Q: The target is the ribonuclease P protein component from Patescibacteria group, and the binder is a nanobody.
Target sequence: MLSAKHRLRHEKDIKALFAEGKGVFDAVCGLKYRKNGLSDSRFAVVVGTKVSKSAVDRNKVRRRIRSVLEARMDAIKPGYDVAFLVRPGAIKKDFKAIETAVVSSLTRAKLL
Starting nanobody: EVQLVESGGGLVQAGGSLRLSCVASGINIADSFLAWYRQPPGNERDWVATIFVFFIFYADSVKGRFTVSRDNAKNTLYLQMNSLEPEDTATYYCWDDRHKIWGQGTLVTVSS

In silico complex, binder last:
């Protein structure tokens, strides 16, 4: 679970990602990011019901993405707000595939 | 070459409806971060809405009145605008986040 200082929660901050942020995407997720002016990066992981009707499956993908972020927090560039928009194809992926996609997305966004 | 072409603008009375189209070439709109922006006369461009896959986000000023959709077969993004107000008067632009390109815009004028 991400610590509170790394959670992106406020609606206005999330909307700013879509109004002003940059994006990258792959088969697992879309990633929107922007500078936030804070000392820490903050993350949101969004999994809609259209990805899966199973709350268990949706929570599993959230935990996997958060686990990848937690393991690499010291290496991730600070001062960014980042949202992961999870695609339907992510449900069938194993942890290594999700890890590879998340790392690749962060690298393409120049946050790793 | 990526190209975005907006159409469907015009003069409409307050309370009326209008549907804008953005025809894309050189990208697959099903997988892209796409957005609608608008520029009121004499003002800066304002974010209207963003679509990625089935994730759709709206600015508060248009939520409930505007609807974004797309037709993947026609590679076309739509903006359905209902309950139009004079404050909606603007040139409306389609934006592709990955390639950082704008369409040429389509003018919407809402008379009182």
């Amino acid at each position: 679970m991400l610590s509170a200082k790394h959670r992106l929660r406020h609606e206005k901050d999330i909307k700013a990602l879509f109004a002003e942020g940059k994006g990258v995407f792959d088969a697992v997720c879309g990633l929107k990011y922007r500078k936030n002016g804070l000392s820490d990066s903050r993350f949101a992981v969004v999994v809609g019901t259209k990805v899966s009707k199973s709350a268990v499956d949706r929570n599993k993908v959230r935990r996997r993405i958060r686990s990848v972020l937690e393991a690499r927090m010291d290496a991730i560039k600070p001062g960014y707000d980042v949202a992961f928009l999870v695609r339907p194809g992510a449900i069938k992926k194993d942890f290594k595939a999700i890890e590879t996609a998340v790392v690749s997305s962060l690298t393409r966004a120049k946050l790793l | 070459e990526v190209q975005l072409v907006e159409s469907g603008g015009g003069l409409v009375q307050a309370g009326g409806s209008l549907r804008l189209s953005c025809v894309a070439s050189g990208i697959n709109i099903a997988d892209s971060f796409l957005a609608w922006y608008r520029q009121p006369p004499g003002n800066e461009r304002d974010w209207v809405a963003t679509i990625f896959v089935f994730f759709i986000f709206y600015a508060d000023s248009v939520k409930g009145r505007f609807t974004v959709s797309r037709d993947n077969a026609k590679n076309t993004l739509y903006l359905q605008m209902n309950s139009l107000e004079p404050e909606d008067t603007a040139t409306y632009y389609c934006w592709d986040d990955r390639h950082k390109i704008w369409g040429q815009g389509t003018l919407v004028t809402v008379s009182s």
Everything said here about structure and binding is a computed prediction; none of these nanobodies has been made or tested in a laboratory. Counting residues sequentially along each chain, the first edit is F33N, in CDR1 of the nanobody. How does it fare against the starting design?

A: It ranks far lower, so the starting design remains the incumbent. F33 lies against the target's F25, G30, L31, K32 and L85, a largely hydrophobic patch. With N33 the model finds no dependable placement for the nanobody, so no new contacts can be read. A likely reason is that asparagine's small, polar side chain is a poor substitute for a large hydrophobic ring here.

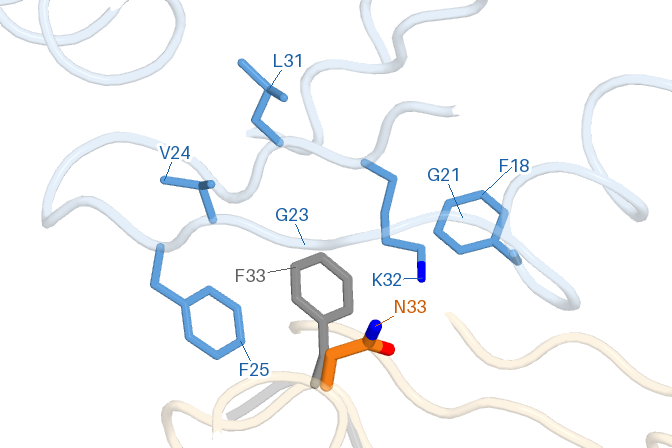
Close-up of F33N, with the old side chain in gray, the new one in orange and target residues including F25, L31 and K32 in blue. In every panel, a dashed line is a polar contact in that particular model; the text goes by what most predictions agree on, which may be fewer bonds.

Q: Next is F52L, in CDR2. What happens to the ranking?

A: The variant drops far below the incumbent, which stays unchanged. F52 covers the target's F25, C29, G30, L85 and R87. Once leucine replaces it, the predicted binding mode is no longer reliable. Leucine is also hydrophobic, so greasiness alone seems not to be enough; the aromatic ring itself probably matters.

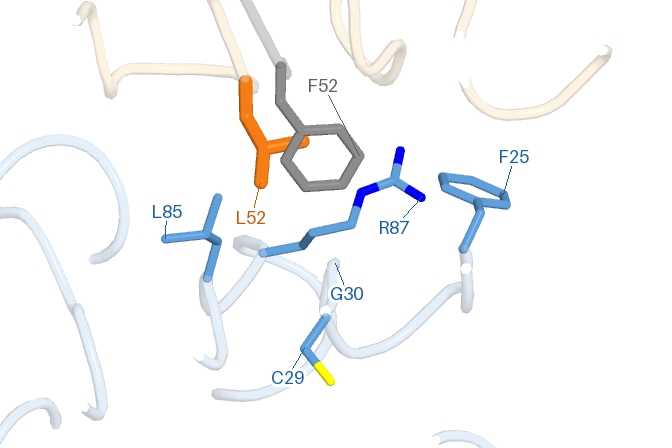
Close-up of F52L with the target's F25, C29, G30, L85 and R87.

Q: Two positions along CDR2, the edit is F54K. Does the modelled interface change?

A: It deteriorates badly, and the incumbent is kept. F54 rests on the target's K50. With lysine there, the model cannot place the nanobody with any confidence. The plausible problem is charge, since K54 would bring a second positive group towards K50.

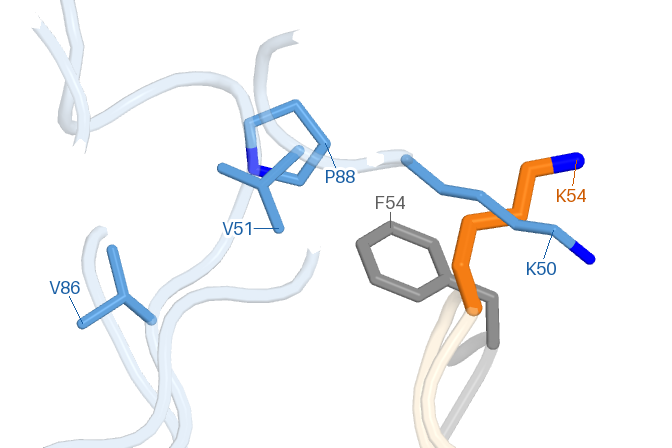
Close-up of F54K with the target's K50, V51, V86 and P88.

Q: Moving to CDR3, how does D97G compare?

A: It is predicted to bind far more weakly, and the incumbent holds. D97 makes a salt bridge with the target's K32 and a hydrogen bond to the backbone of G23. Glycine has no side chain to make either, and the model offers no trustworthy pose. Losing both interactions is the likely cause.

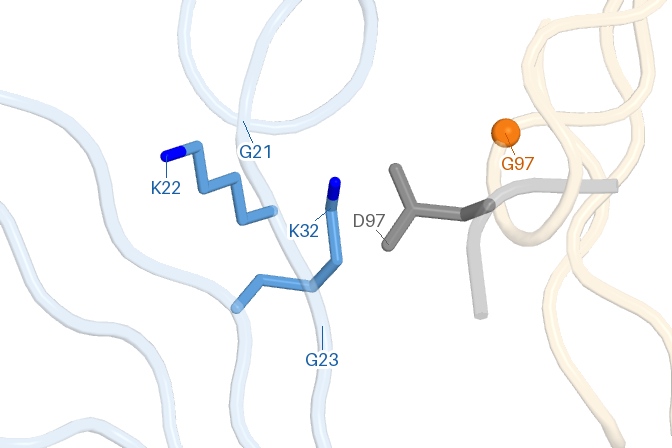
Close-up of D97G with the target's G21, K22, G23 and K32.

Q: And D97S, at the same position?

A: This variant also ranks far lower, leaving the incumbent in place. Serine is polar and can form hydrogen bonds, yet the predicted complex is again too uncertain to interpret. Unlike aspartate, serine carries no negative charge to pair with K32, which probably counts heavily.

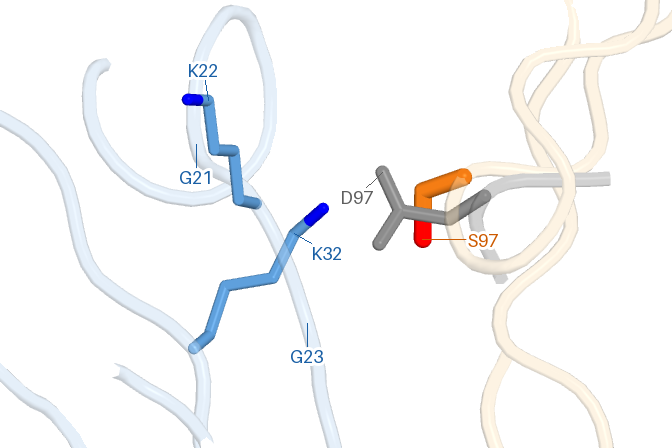
Close-up of D97S with the target's G21, K22, G23 and K32.

Q: Back in CDR1, what does F33D do?

A: Predicted binding is much weaker, so the incumbent does not change. The target's K32 is close to this position and might seem to invite a negative charge. Even so, no convincing arrangement emerges with D33. As with F33N, the inference is that a polar side chain cannot replace the ring against F25, L31 and L85.

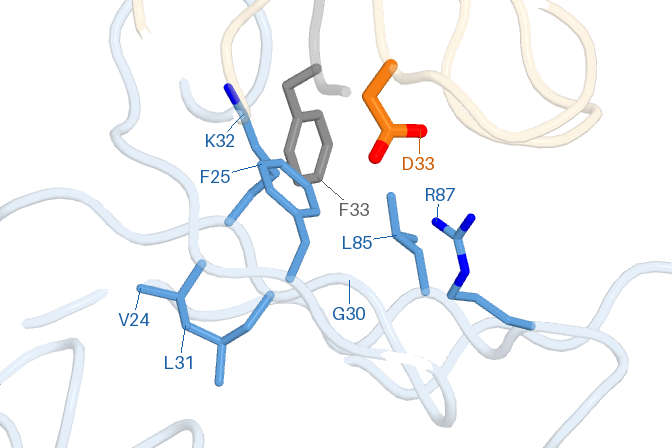
Close-up of F33D with target residues including F25, L31, K32 and L85.

Q: At CDR2 position 54 again, the edit is F54V. Where does it rank?

A: Higher than the starting design, so F54V is carried forward and this variant becomes the incumbent. The old phenylalanine and the new valine both rest on the target's K50, so the listed contacts don't explain the gain. What can be said is that valine, unlike the lysine tried here earlier, adds no positive charge beside K50.

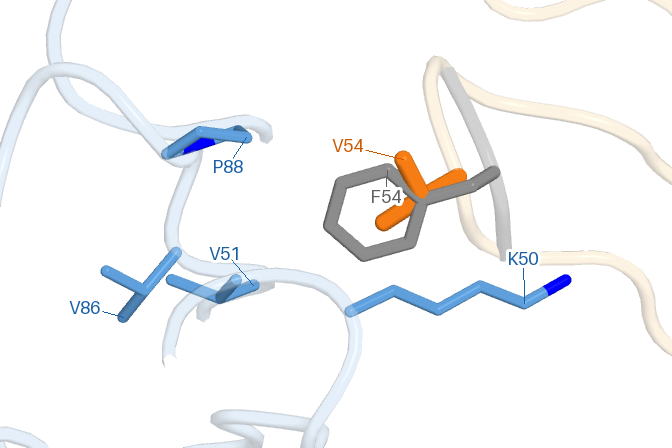
Close-up of F54V with the target's K50, V51, V86 and P88.

Q: With V54 in place, S32E is tried in CDR1. What is the result?

A: The variant ranks lower, though the drop is not among the large ones, and the edit is not kept. S32 has only a marginal contact with the target's F25, whereas E32 lies against it more fully. More contact does not mean stronger predicted binding here, perhaps because a charged group gains little from a hydrophobic ring.

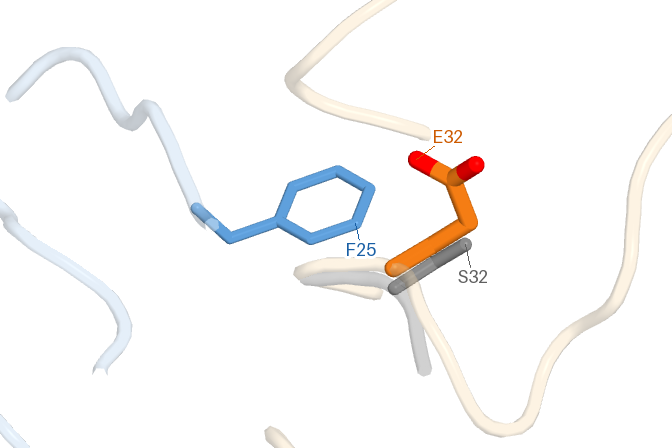
Close-up of S32E with the target's F25.

Q: How does F52I, in CDR2, compare with the incumbent?

A: It falls far behind, and F52 stays. The phenylalanine's contacts with F25, C29, G30, L85 and R87 give way to a prediction without a settled binding mode. Isoleucine, like leucine before it, is hydrophobic but not aromatic, which supports the inference that this site favors a ring.

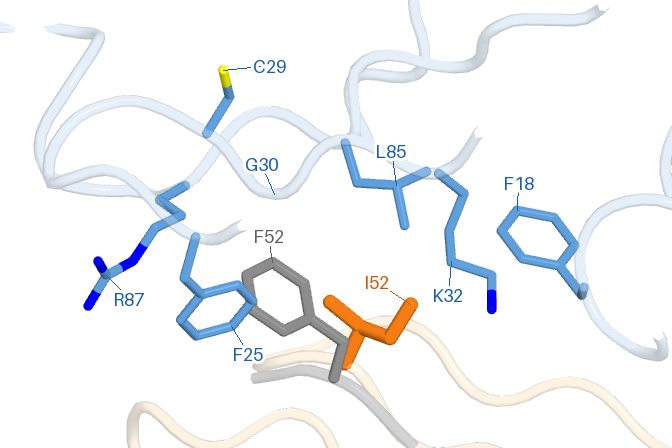
Close-up of F52I with target residues including F25, C29, L85 and R87.

Q: The next edit, K100E, is in CDR3. Does it alter the ranking?

A: Yes, the modelled interface improves, and K100E joins F54V in the new incumbent. K100 only grazes the target's K22, and both are positively charged. E100 instead forms a salt bridge with K22, so swapping like charges for opposite ones is the likely benefit. Elsewhere, the nanobody's W47 now also touches K15, while its D60 comes near E11, a less welcome pairing of negative charges.

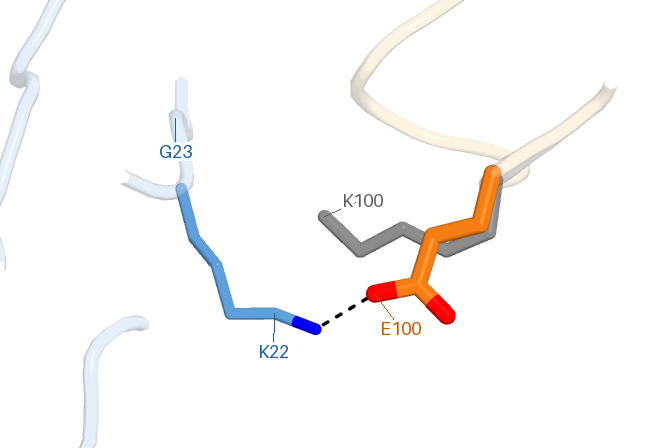
Close-up of K100E with the target's K22 and G23.

Q: On that incumbent, D97N is tested in CDR3. How does it do?

A: It ranks far lower, and D97 is retained. N97 keeps the hydrogen bond to the backbone of the target's G23 but loses the salt bridge with K32 and the packing against K22. E100 also loses its salt bridge with K22, and W47 its contact with K15; a new hydrogen bond from T50 to the backbone of F18 does not make up for this. Since asparagine is close to aspartate in size but neutral, the missing charge is the probable culprit.

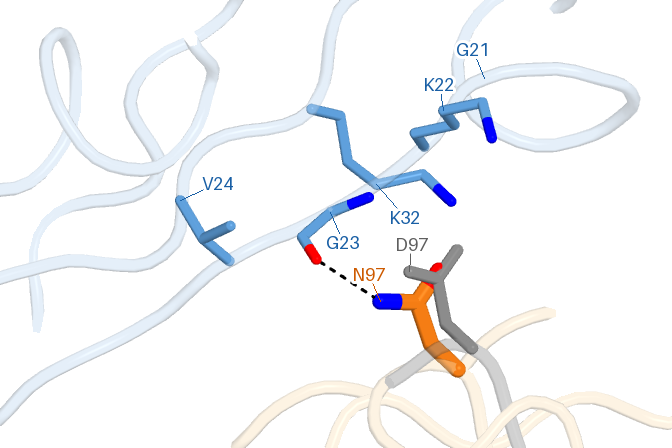
Close-up of D97N with the target's G21, K22, G23, V24 and K32.

Q: What about R98I, the neighboring position in CDR3?

A: Predicted binding is far weaker, and the incumbent keeps R98. The arginine lies against the target's F25; isoleucine does too, and adds contact with G23. The nanobody's F33, however, loses its own contact with F25. That loss may contribute, but the contacts alone don't account for so large a fall.

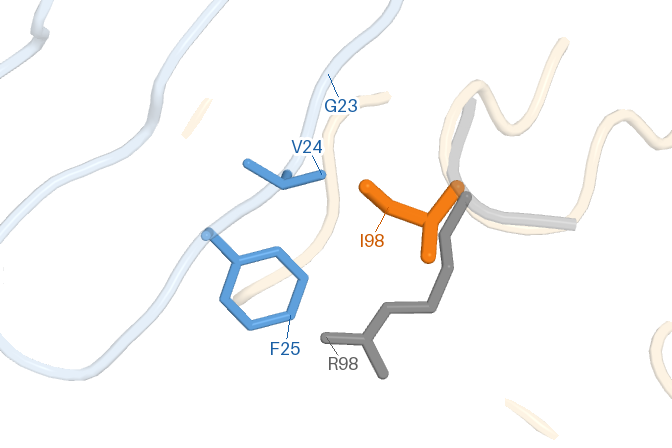
Close-up of R98I with the target's G23, V24 and F25.

Q: In CDR2, the edit is now F55Y. What becomes of the incumbent?

A: It is replaced: the variant is predicted to bind more tightly, and F55Y is carried forward with F54V and K100E. F55 packs against the target's V46, L85 and V86. Y55 keeps all of that and adds hydrogen bonds to the backbone of V46, G48 and V86. Tyrosine retains the aromatic ring while bringing a hydroxyl group, which probably explains the gain.

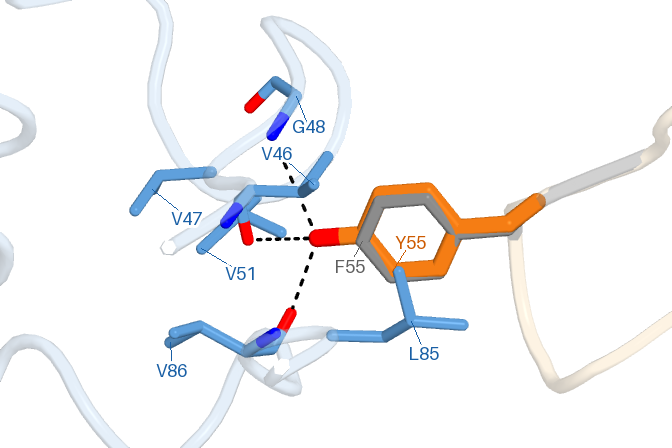
Close-up of F55Y with target residues including V46, G48, L85 and V86.

Q: The same position is then changed by Y55A. How does that rank?

A: Far lower, so Y55 remains. Alanine is too small to fill the tyrosine's place and has no hydroxyl, and the model no longer gives a pose worth reading. Losing both the ring's packing and its hydrogen bonds is the likely reason.

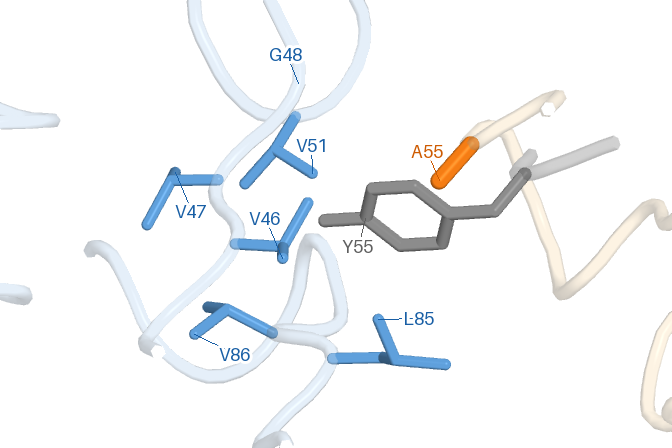
Close-up of Y55A with target residues including V46, G48, L85 and V86.

Q: At CDR1 position 33, what does F33L do to the incumbent?

A: Nothing lasting, because the variant ranks far lower and is dropped. F33 now touches the target's G23, F25, G30, L31, K32 and L85; L33 keeps only F25 and K32. The nanobody's Y37 gains a hydrogen bond to the backbone of F18 and D97 reaches F25, but D97 loses K22, F52 loses C29 and E100 loses its salt bridge with K22. Leucine is hydrophobic but smaller and not aromatic, so it probably covers this patch too sparsely.

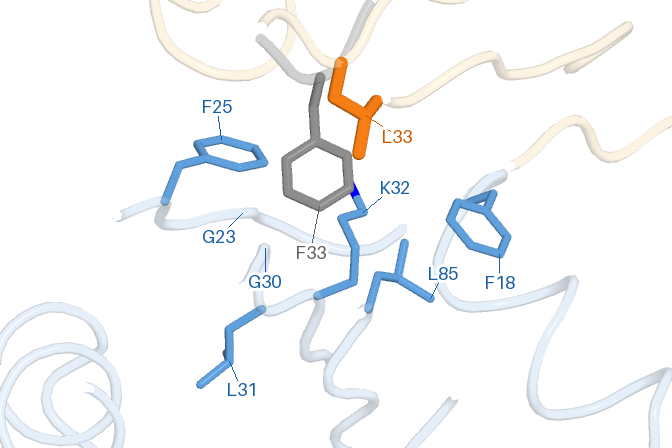
Close-up of F33L with target residues including F25, L31, K32 and L85.

Q: And Y55M, back in CDR2?

A: The modelled interface deteriorates sharply, and the incumbent stands. M55 still packs on the target's L85 but loses V46 and V86, along with all three hydrogen bonds to the backbone. Methionine is hydrophobic, but it has neither the ring nor the hydroxyl of tyrosine, which fits the result.

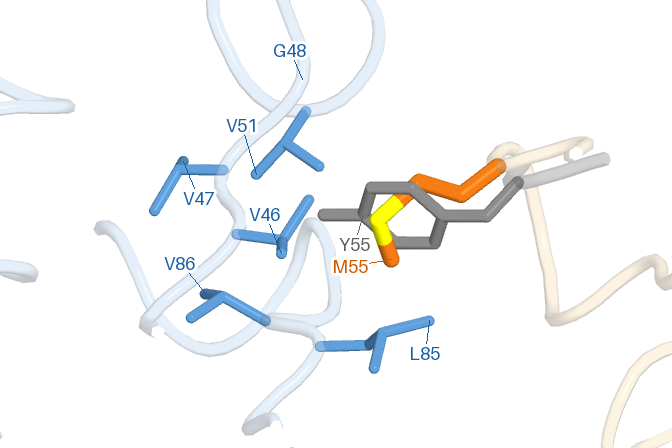
Close-up of Y55M with target residues including V46, G48, L85 and V86.

Q: Which design finishes as the overall best?

A: The incumbent carrying F54V, K100E and F55Y, which ranks far higher than the starting design.
Final nanobody: EVQLVESGGGLVQAGGSLRLSCVASGINIADSFLAWYRQPPGNERDWVATIFVVYIFYADSVKGRFTVSRDNAKNTLYLQMNSLEPEDTATYYCWDDRHEIWGQGTLVTVSS

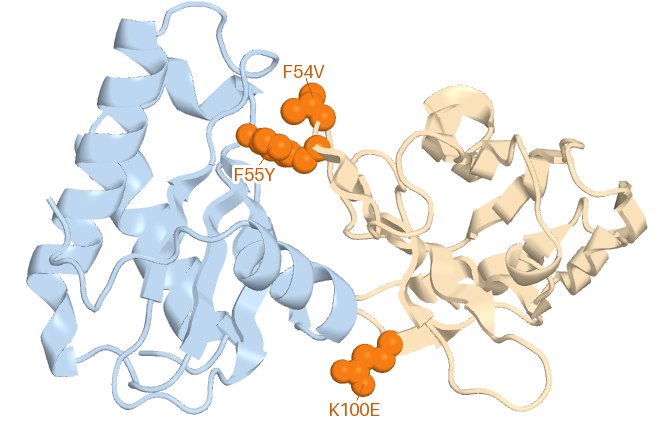
The whole final complex, with the target in pale blue, the nanobody in pale orange and the side chains that differ from the start shown as orange spheres.

Q: What, then, does this target want from a binder?

A: The predictions favor aromatic side chains over its hydrophobic surface, flanked by negative charges facing its lysines. Phenylalanine is preferred at 33 and 52: asparagine, aspartate and leucine all fare far worse at 33, as do leucine and isoleucine at 52. Position 55 favors tyrosine, which combines packing with hydrogen bonds to the target's backbone; phenylalanine serves less well, and alanine and methionine much less.

In CDR3, position 97 calls for aspartate, facing K32 and G23. Glycine, serine and asparagine all rank far lower, so hydrogen bonding without the charge appears insufficient. Glutamate suits position 100, opposite K22. Arginine is favored over isoleucine at 98, for reasons the contacts leave unclear.

Beside K50, position 54 favors valine over phenylalanine, and lysine is best avoided. Glutamate at 32, against F25, is also disfavored. The final model further shows D31 paired with R87, D60 paired with K15, and W47 and F57 packed around F18. Those four positions were never varied, so keeping them is a cautious choice rather than a tested lesson.